Mutating a nanobody against the sulfurtransferase TusA

The target is the sulfurtransferase TusA: MLSPVTIAKEIDARGSFCPGPLMELIRTVRSAAVGDVIAVLSSDPGSVKDIPAWVAKANHELVALEDVGGDAKRFIVRKTH

The starting nanobody, numbered sequentially along its chain, is: EVQLVESGGGLVQAGGSLRLSCAASGFTVSAHSMTWYRQAPGKEREWVAAINILGIPTYADSVKGRFTISRDNSKNTVYLQMNSLKPEDTAVYYCNVLILASRLELFEYWGQGTQVTVSS

Structure prediction before any mutation:
Amino acid sequence: MLSPVTIAKEIDARGSFCPGPLMELIRTVRSAAVGDVIAVLSSDPGSVKDIPAWVAKANHELVALEDVGGDAKRFIVRKTH
Amino acid sequence: EVQLVESGGGLVQAGGSLRLSCAASGFTVSAHSMTWYRQAPGKEREWVAAINILGIPTYADSVKGRFTISRDNSKNTVYLQMNSLKPEDTAVYYCNVLILASRLELFEYWGQGTQVTVSS
Repeated sequence: MLSPVTIAKEIDARGSFCPGPLMELIRTVRSAAVGDVIAVLSSDPGSVKDIPAWVAKANHELVALEDVGGDAKRFIVRKTH
Repeated sequence: EVQLVESGGGLVQAGGSLRLSCAASGFTVSAHSMTWYRQAPGKEREWVAAINILGIPTYADSVKGRFTISRDNSKNTVYLQMNSLKPEDTAVYYCNVLILASRLELFEYWGQGTQVTVSS
């Protein structure tokens, strides 16, 4: 069964350094509704570790991790609870 | 075509174990976050466990230490090993995947579910 899903917010945190991109994600997830999908863009290499680690510790879902050019990555996260 | 087919549900005594399977087709399970949800009668659907694109498992507090999610890439299948089952675990269990089809196109797929009933 197929359903389209809208990304509720995309956070452009490119140019920020760890833990800046993670902190924006945490703030946004805290205010989001359960089930919301949030994207964050980061060009900081520390985010490759910090964001997946926080998402796992907080029991949220790391849906996707994709390269988006300029050494930036896009993290897609679903609030599970 | 993306399909998810759950199996392995059944009736089990409290304290018992079951292993659920989610056979996937139309995509590669190892390239996606795979998730189990459950829904008990009269309740909202509840997140249970996920194994993410990096292979890291996560669990709801209510099942942590009792349930284990894993995958077998050669069979394109995800498992939920459920130990120390309680009557509160009684629910239909659903397999779920979100697939990023493009930068702006995200699609959610559900299986039809498998019933787990835990008797006291």

All structures and binding outcomes described here are computed predictions, not measurements.

The first design carries T35→Y, which appears highly detrimental to predicted binding. In the starting nanobody, T35 of CDR1 hydrogen-bonds to the target's E61. With tyrosine, no reliable complex is modeled, perhaps because the ring cannot fit where the short threonine sits. T35 stays.

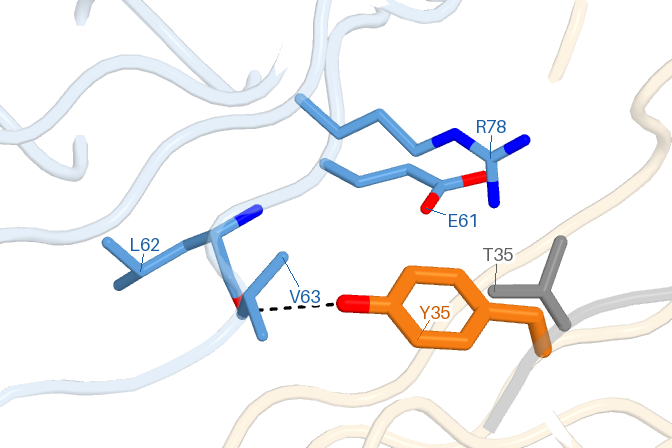
T35→Y near target E61, V63 and R78, with the old side chain gray, the new one orange and target residues blue. Only one of the repeated predictions is pictured each time, with dashes for its possible hydrogen bonds; the description keeps to bonds found in a majority of the models.

Next comes F107→A in CDR3, which pushes predicted binding upward. The phenylalanine rests against the target's L2 and P4, whereas alanine makes no lasting contact. Its neighbors adjust: L104 gains a backbone hydrogen bond with target I7, L106 shifts its packing from target V5 to I7, and E108 settles against V5. Although the binder's Y59 loses its bond to target N59, removing the ring may let CDR3 lie better along the target's first strand. This becomes the best design so far.

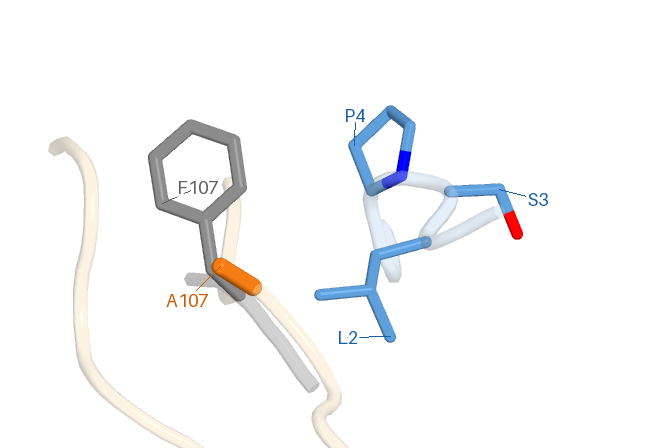
F107→A beside target L2, S3 and P4.

The third design combines I53→V in CDR2 with N96→Q in CDR3, and the pair is modeled to enhance binding. I53 lies against target L62, A64 and L65, while the smaller valine keeps only L62. Q96 merely grazes target R78, to which N96 hydrogen-bonds. Elsewhere, the binder's N52 now touches L62, and Y59 recovers its backbone hydrogen bond to target N59. CDR2 may be better seated, but neither mutation can be credited alone. Both are carried forward.

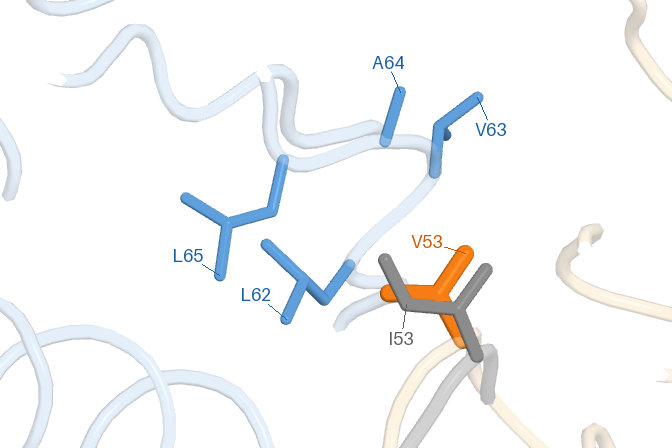
I53→V facing target L62, V63, A64 and L65.

With T58→F and L104→R together, affinity is estimated to be far lower than that of the best design so far. T58 in CDR2 sits against target A56, and L104 in CDR3 bonds through its backbone to target I7. The variant has no dependable pose. Either the bulky ring or the new positive charge could be responsible, and both are dropped.

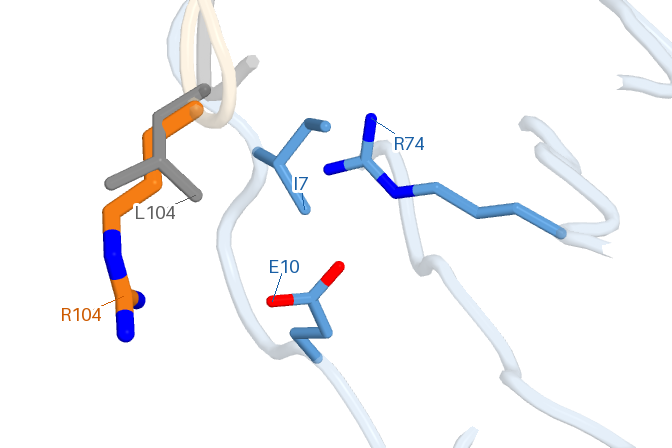
L104→R near target I7, E10 and R74.

After S33→R and L104→I, the binder is expected to hold the target much more loosely than the best design so far does. S33 in CDR1 hydrogen-bonds to target E61 and nestles against E61 and V63. Arginine could in principle pair with that glutamate, yet no convincing complex emerges. It may be too long, or isoleucine may disturb the backbone bond between position 104 and target I7. Neither is kept.

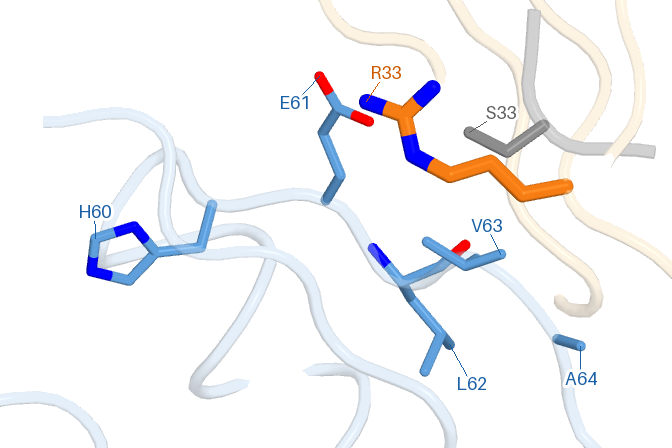
S33→R beside the target stretch from H60 to A64.

Versus the best design so far, the E105→T variant is predicted to be the weaker binder. E105 in CDR3 leans on target P4, while the shorter threonine only brushes V5 and T6. The binder's V53 and L98 also lose their packing on target L62 and V5, respectively, suggesting a small shift across the interface. Glutamate stays.

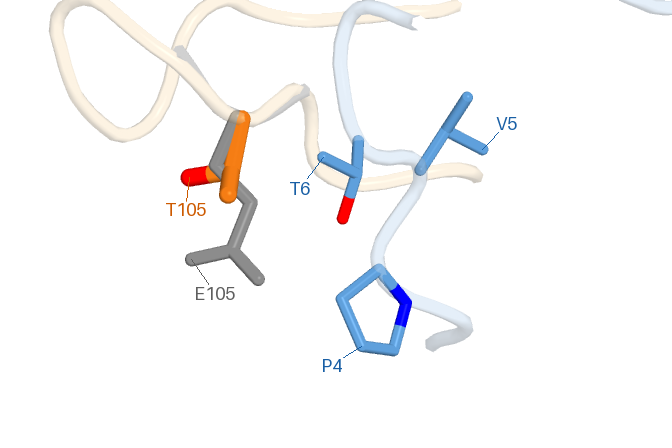
E105→T near target P4, V5 and T6.

E108→V, also in CDR3, appears detrimental to predicted binding. The glutamate forms a salt bridge with target R78, bonds backbone to backbone with S3, and touches S3 and V5. Valine keeps the packing but loses both polar links. The binder's Q96 picks up a hydrogen bond to R78, but V53, L54 and L98 each lose packing. A neutral hydrogen bond apparently does not make up for these losses, and E108 is retained.

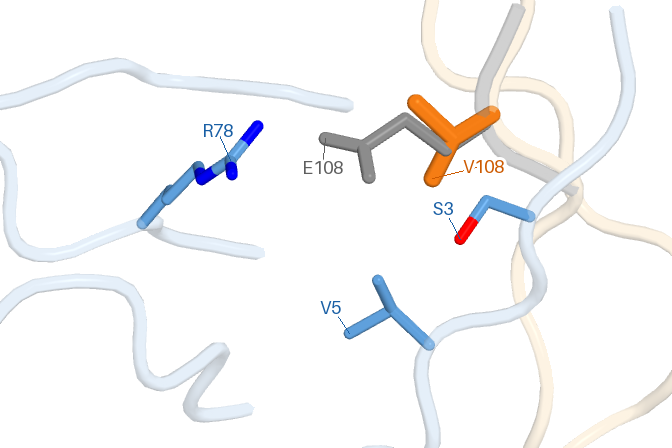
E108→V with target S3, V5 and R78.

At the same position, E108→Y pushes predicted binding sharply downward, leaving no trustworthy pose. Like valine, tyrosine has no negative charge to offer target R78, and its ring may also crowd S3 and V5. Both replacements point to a need for an acidic side chain here, so the mutation is discarded.

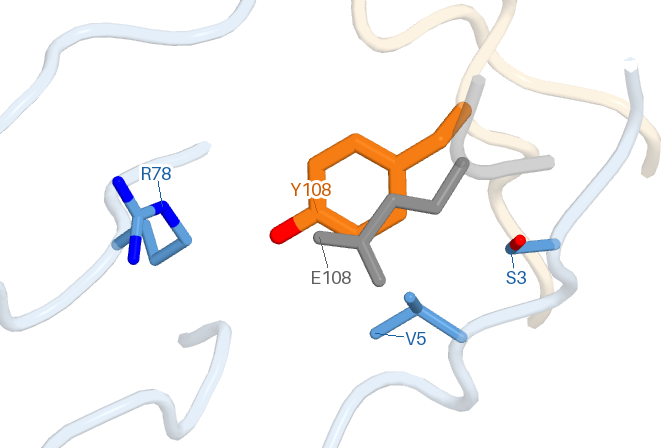
E108→Y with target S3, V5 and R78.

The ninth design models L54→I in CDR2, and it appears to impair binding. Leucine and isoleucine both lie against target P52 and L62, so the contacts do not explain the drop. Branching closer to the backbone may subtly change the fit. L54 remains.

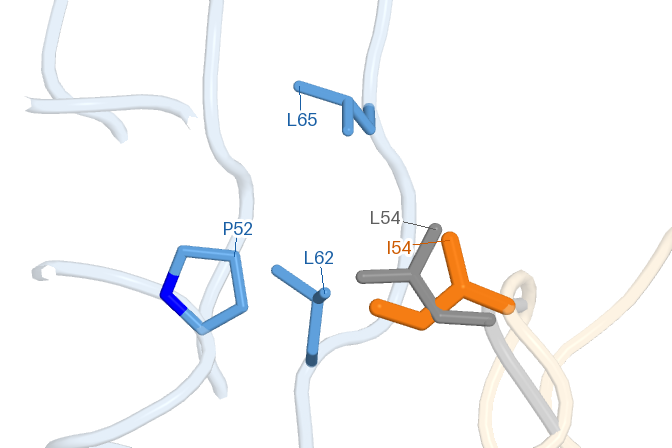
L54→I near target P52, L62 and L65.

The L100→A variant's affinity is estimated to be far below that of the best design so far. L100 in CDR3 covers target I76, a hydrophobic strand residue with which alanine cannot keep contact. The binder's Y37 gains a hydrogen bond to target R78 and A50 meets target E61, but V53 and L54 leave target L62, and L106 leaves target I7. The leucine seems to steady the wider interface, and it stays.

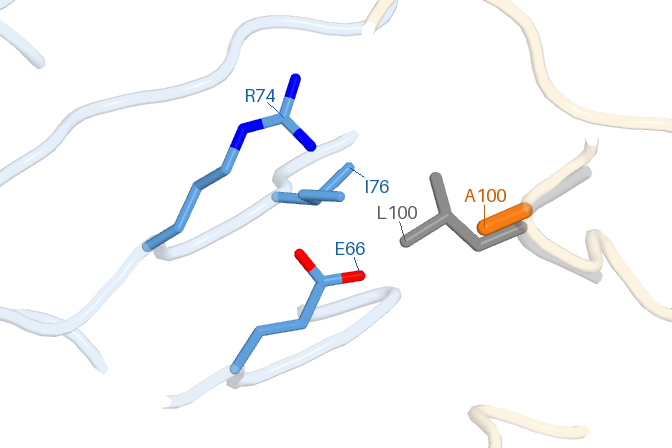
L100→A facing target E66, R74 and I76.

After L106→I, the binder is predicted to grip the target far more loosely than the best design so far does. L106 in CDR3 pairs its backbone with target V5 and fits its side chain against target I7 and V37. Isoleucine is the same size, yet yields no credible complex, which suggests that shape matters here as well as hydrophobicity. The mutation is dropped.

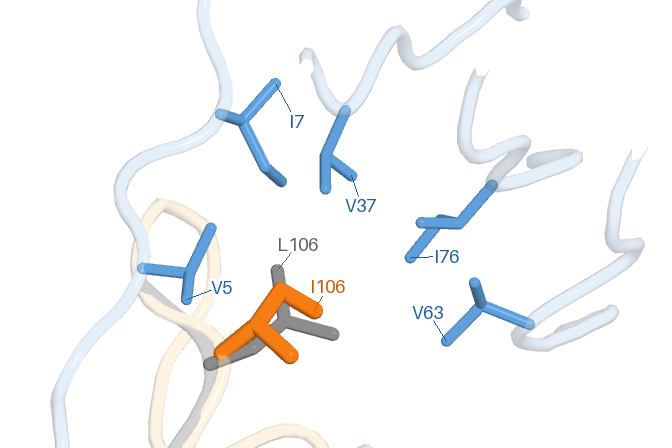
L106→I among target V5, I7, V37, V63 and I76.

Compared with the best design so far, the L100→G variant is predicted to be much the weaker binder. Glycine loses hold of target I76, and the surrounding contacts change just as they do with alanine. That agreement suggests the missing leucine side chain is the main problem, more than glycine's flexibility. L100 is again retained.

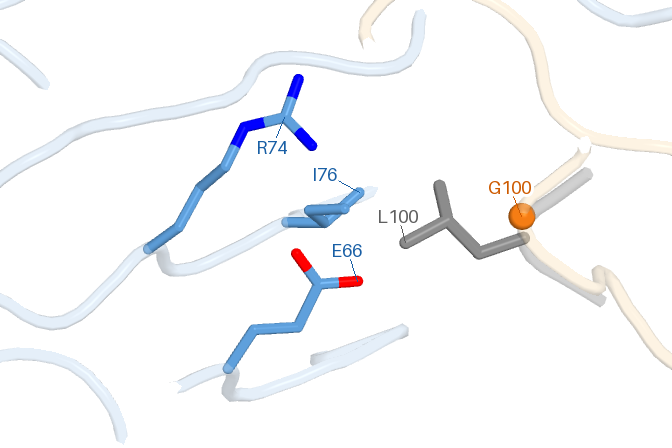
L100→G facing target E66, R74 and I76.

T58→V in CDR2 appears beneficial to predicted binding. Valine swaps threonine's hydroxyl for a methyl group, keeping the contact with A56 in the target's helix and adding one with target N59. The binder's A50 also comes to rest against target E61. A compact nonpolar side chain seems to suit this spot, and the mutation joins the best design so far.

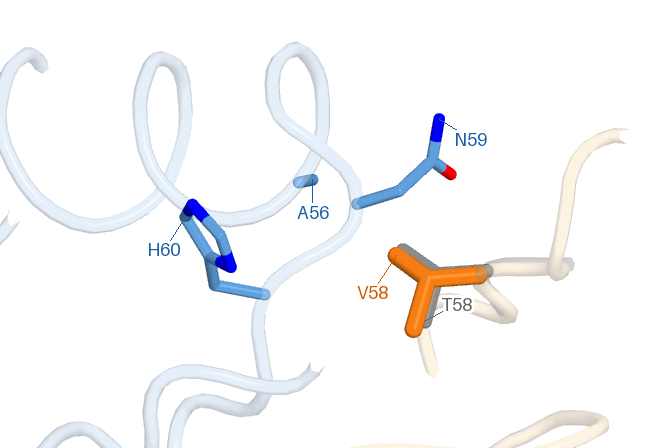
T58→V beside target A56, N59 and H60.

Together, V58→T and L100→R push predicted binding steeply downward, and no reliable pose remains. The pair removes the valine from target A56 and N59 and the leucine from target I76. Since earlier designs dock with T58, arginine is the likelier cause of the collapse, plausibly because it brings a positive charge to a hydrophobic spot near target R74. Neither mutation is kept.

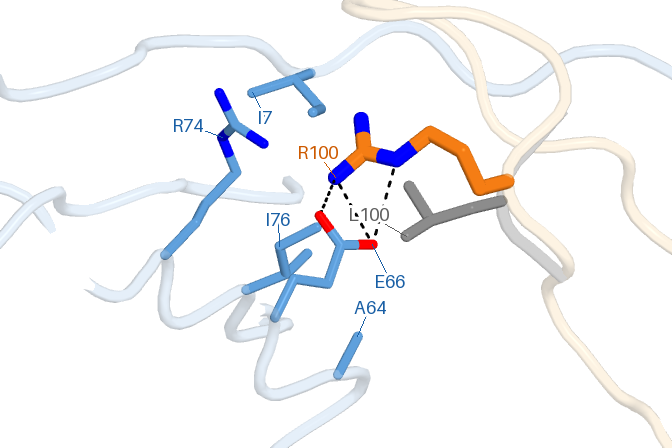
L100→R near target I7, E66, R74 and I76.

The fifteenth design tests S33→Y alone, and it is modeled to impair binding severely. Serine's hydrogen bond to target E61 and its close fit against V63 give way to an uncertain pose. Tyrosine also has a hydroxyl, but carries it at the end of a ring that probably has no room here. S33 stays.

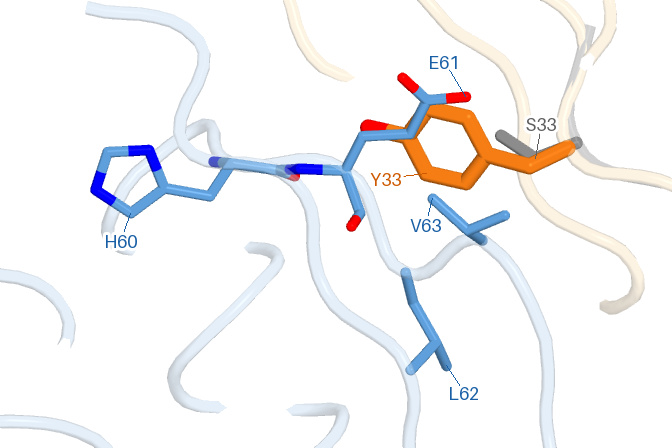
S33→Y, laid onto the earlier design's pose, beside target H60, E61, L62 and V63.

For L54→W, affinity is estimated to be much lower than that of the best design so far. Tryptophan keeps target L62 but trades P52 for L65. Meanwhile the binder's N52 and V53 lose touch with L62, and V53 also leaves target A64. The large ring seems to lift its CDR2 neighbors away. Given the isoleucine result too, leucine's particular shape appears to fit best, and it remains.

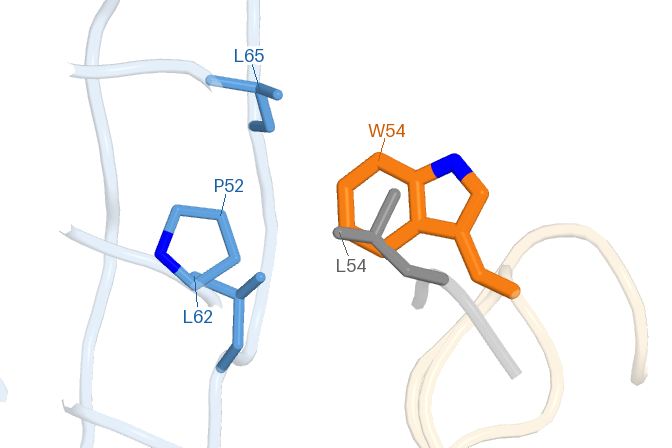
L54→W near target P52, L62 and L65.

After S33→M and Y59→L, the binder is expected to hold on far more weakly than the best design so far does, and its placement is uncertain. Methionine cannot replace serine's hydrogen bond to target E61. Y59 in CDR2 bonds to target N59 through its backbone, which leucine could in principle still do. Position 33 is thus the stronger suspect, though the effects are not separated. Both mutations are dropped.

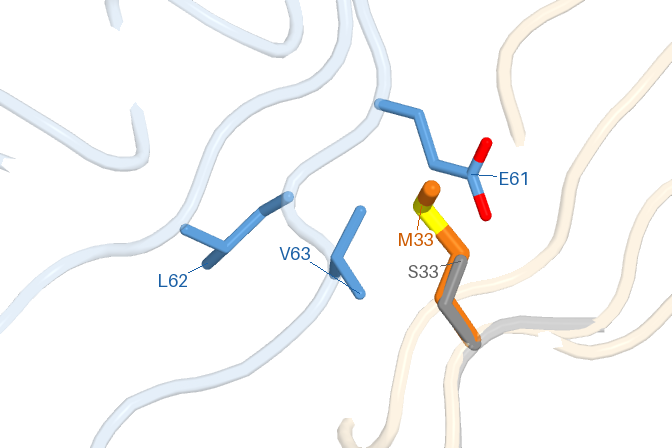
S33→M, laid onto the earlier design's pose, beside target E61, L62 and V63.

Against the best design so far, the variant with S33→W and A107→M is predicted to bind far more weakly. No dependable complex is found. Tryptophan puts great bulk where serine meets target E61 and V63, echoing the tyrosine result. Methionine enlarges a residue that only skims target S3, and its own effect is unknown. Neither is carried forward.

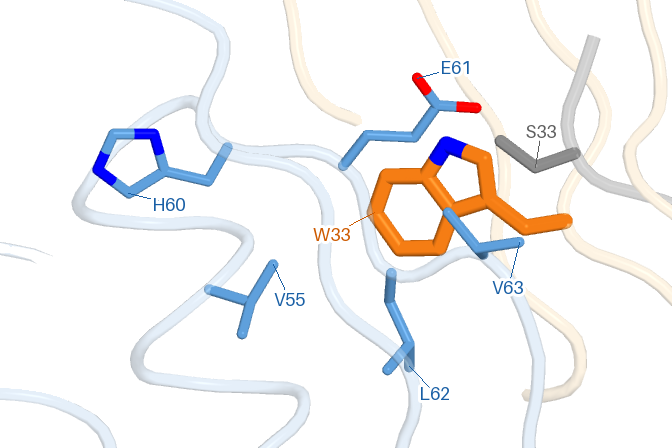
S33→W near target V55, H60, E61, L62 and V63.

The best design overall carries I53→V, T58→V, N96→Q and F107→A. It has a confidently modeled interface and is predicted to bind far better than the starting nanobody.

Its sequence is: EVQLVESGGGLVQAGGSLRLSCAASGFTVSAHSMTWYRQAPGKEREWVAAINVLGIPVYADSVKGRFTISRDNSKNTVYLQMNSLKPEDTAVYYCQVLILASRLELAEYWGQGTQVTVSS

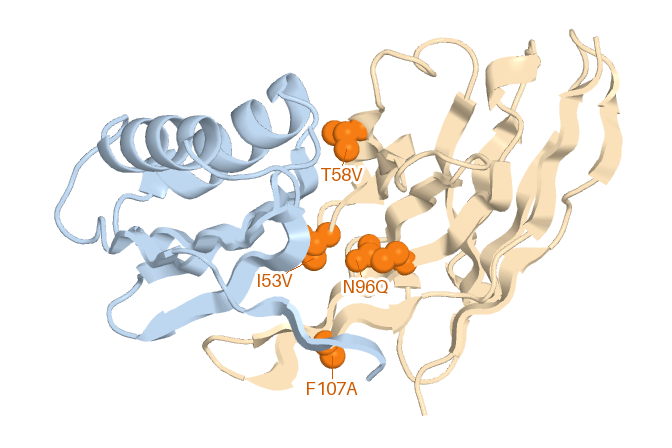
The final complex, with the target pale blue, the binder pale orange and the side chains that differ from the start as orange spheres.

Against TusA, the predictions favor a CDR3 that runs along the start of the target chain, with binder L104, L106 and E108 making backbone hydrogen bonds to target I7, V5 and S3. They favor leucine at binder position 100 to cover target I76, leucine at 106 against target I7 and V37, and glutamate at 108 to pair with target R78. Alanine does better than phenylalanine at 107, and glutamate better than threonine at 105. The binder's L98 on target V5, V63 and R78, its R103 salt bridge to target E10, and its framework W47 on target N59 and T80 also contribute contacts, though none is tested by mutation.

In CDR1, the predictions favor small hydroxyl-bearing residues, S33 and T35, hydrogen-bonding to target E61. In CDR2, they favor modest hydrophobic side chains: leucine at 54 against target P52 and L62, and valine at 58 against target A56 and N59. Valine at 53, along target L62 to A64, is supported only together with Q96.

The predictions argue against bulk at binder positions 33, 35 and 54, against shrinking or charging L100, and against removing the negative charge at 108. Even exchanging leucine for isoleucine at 54 or 106 is predicted to weaken binding, so this surface seems to demand a close match in shape as well as chemistry.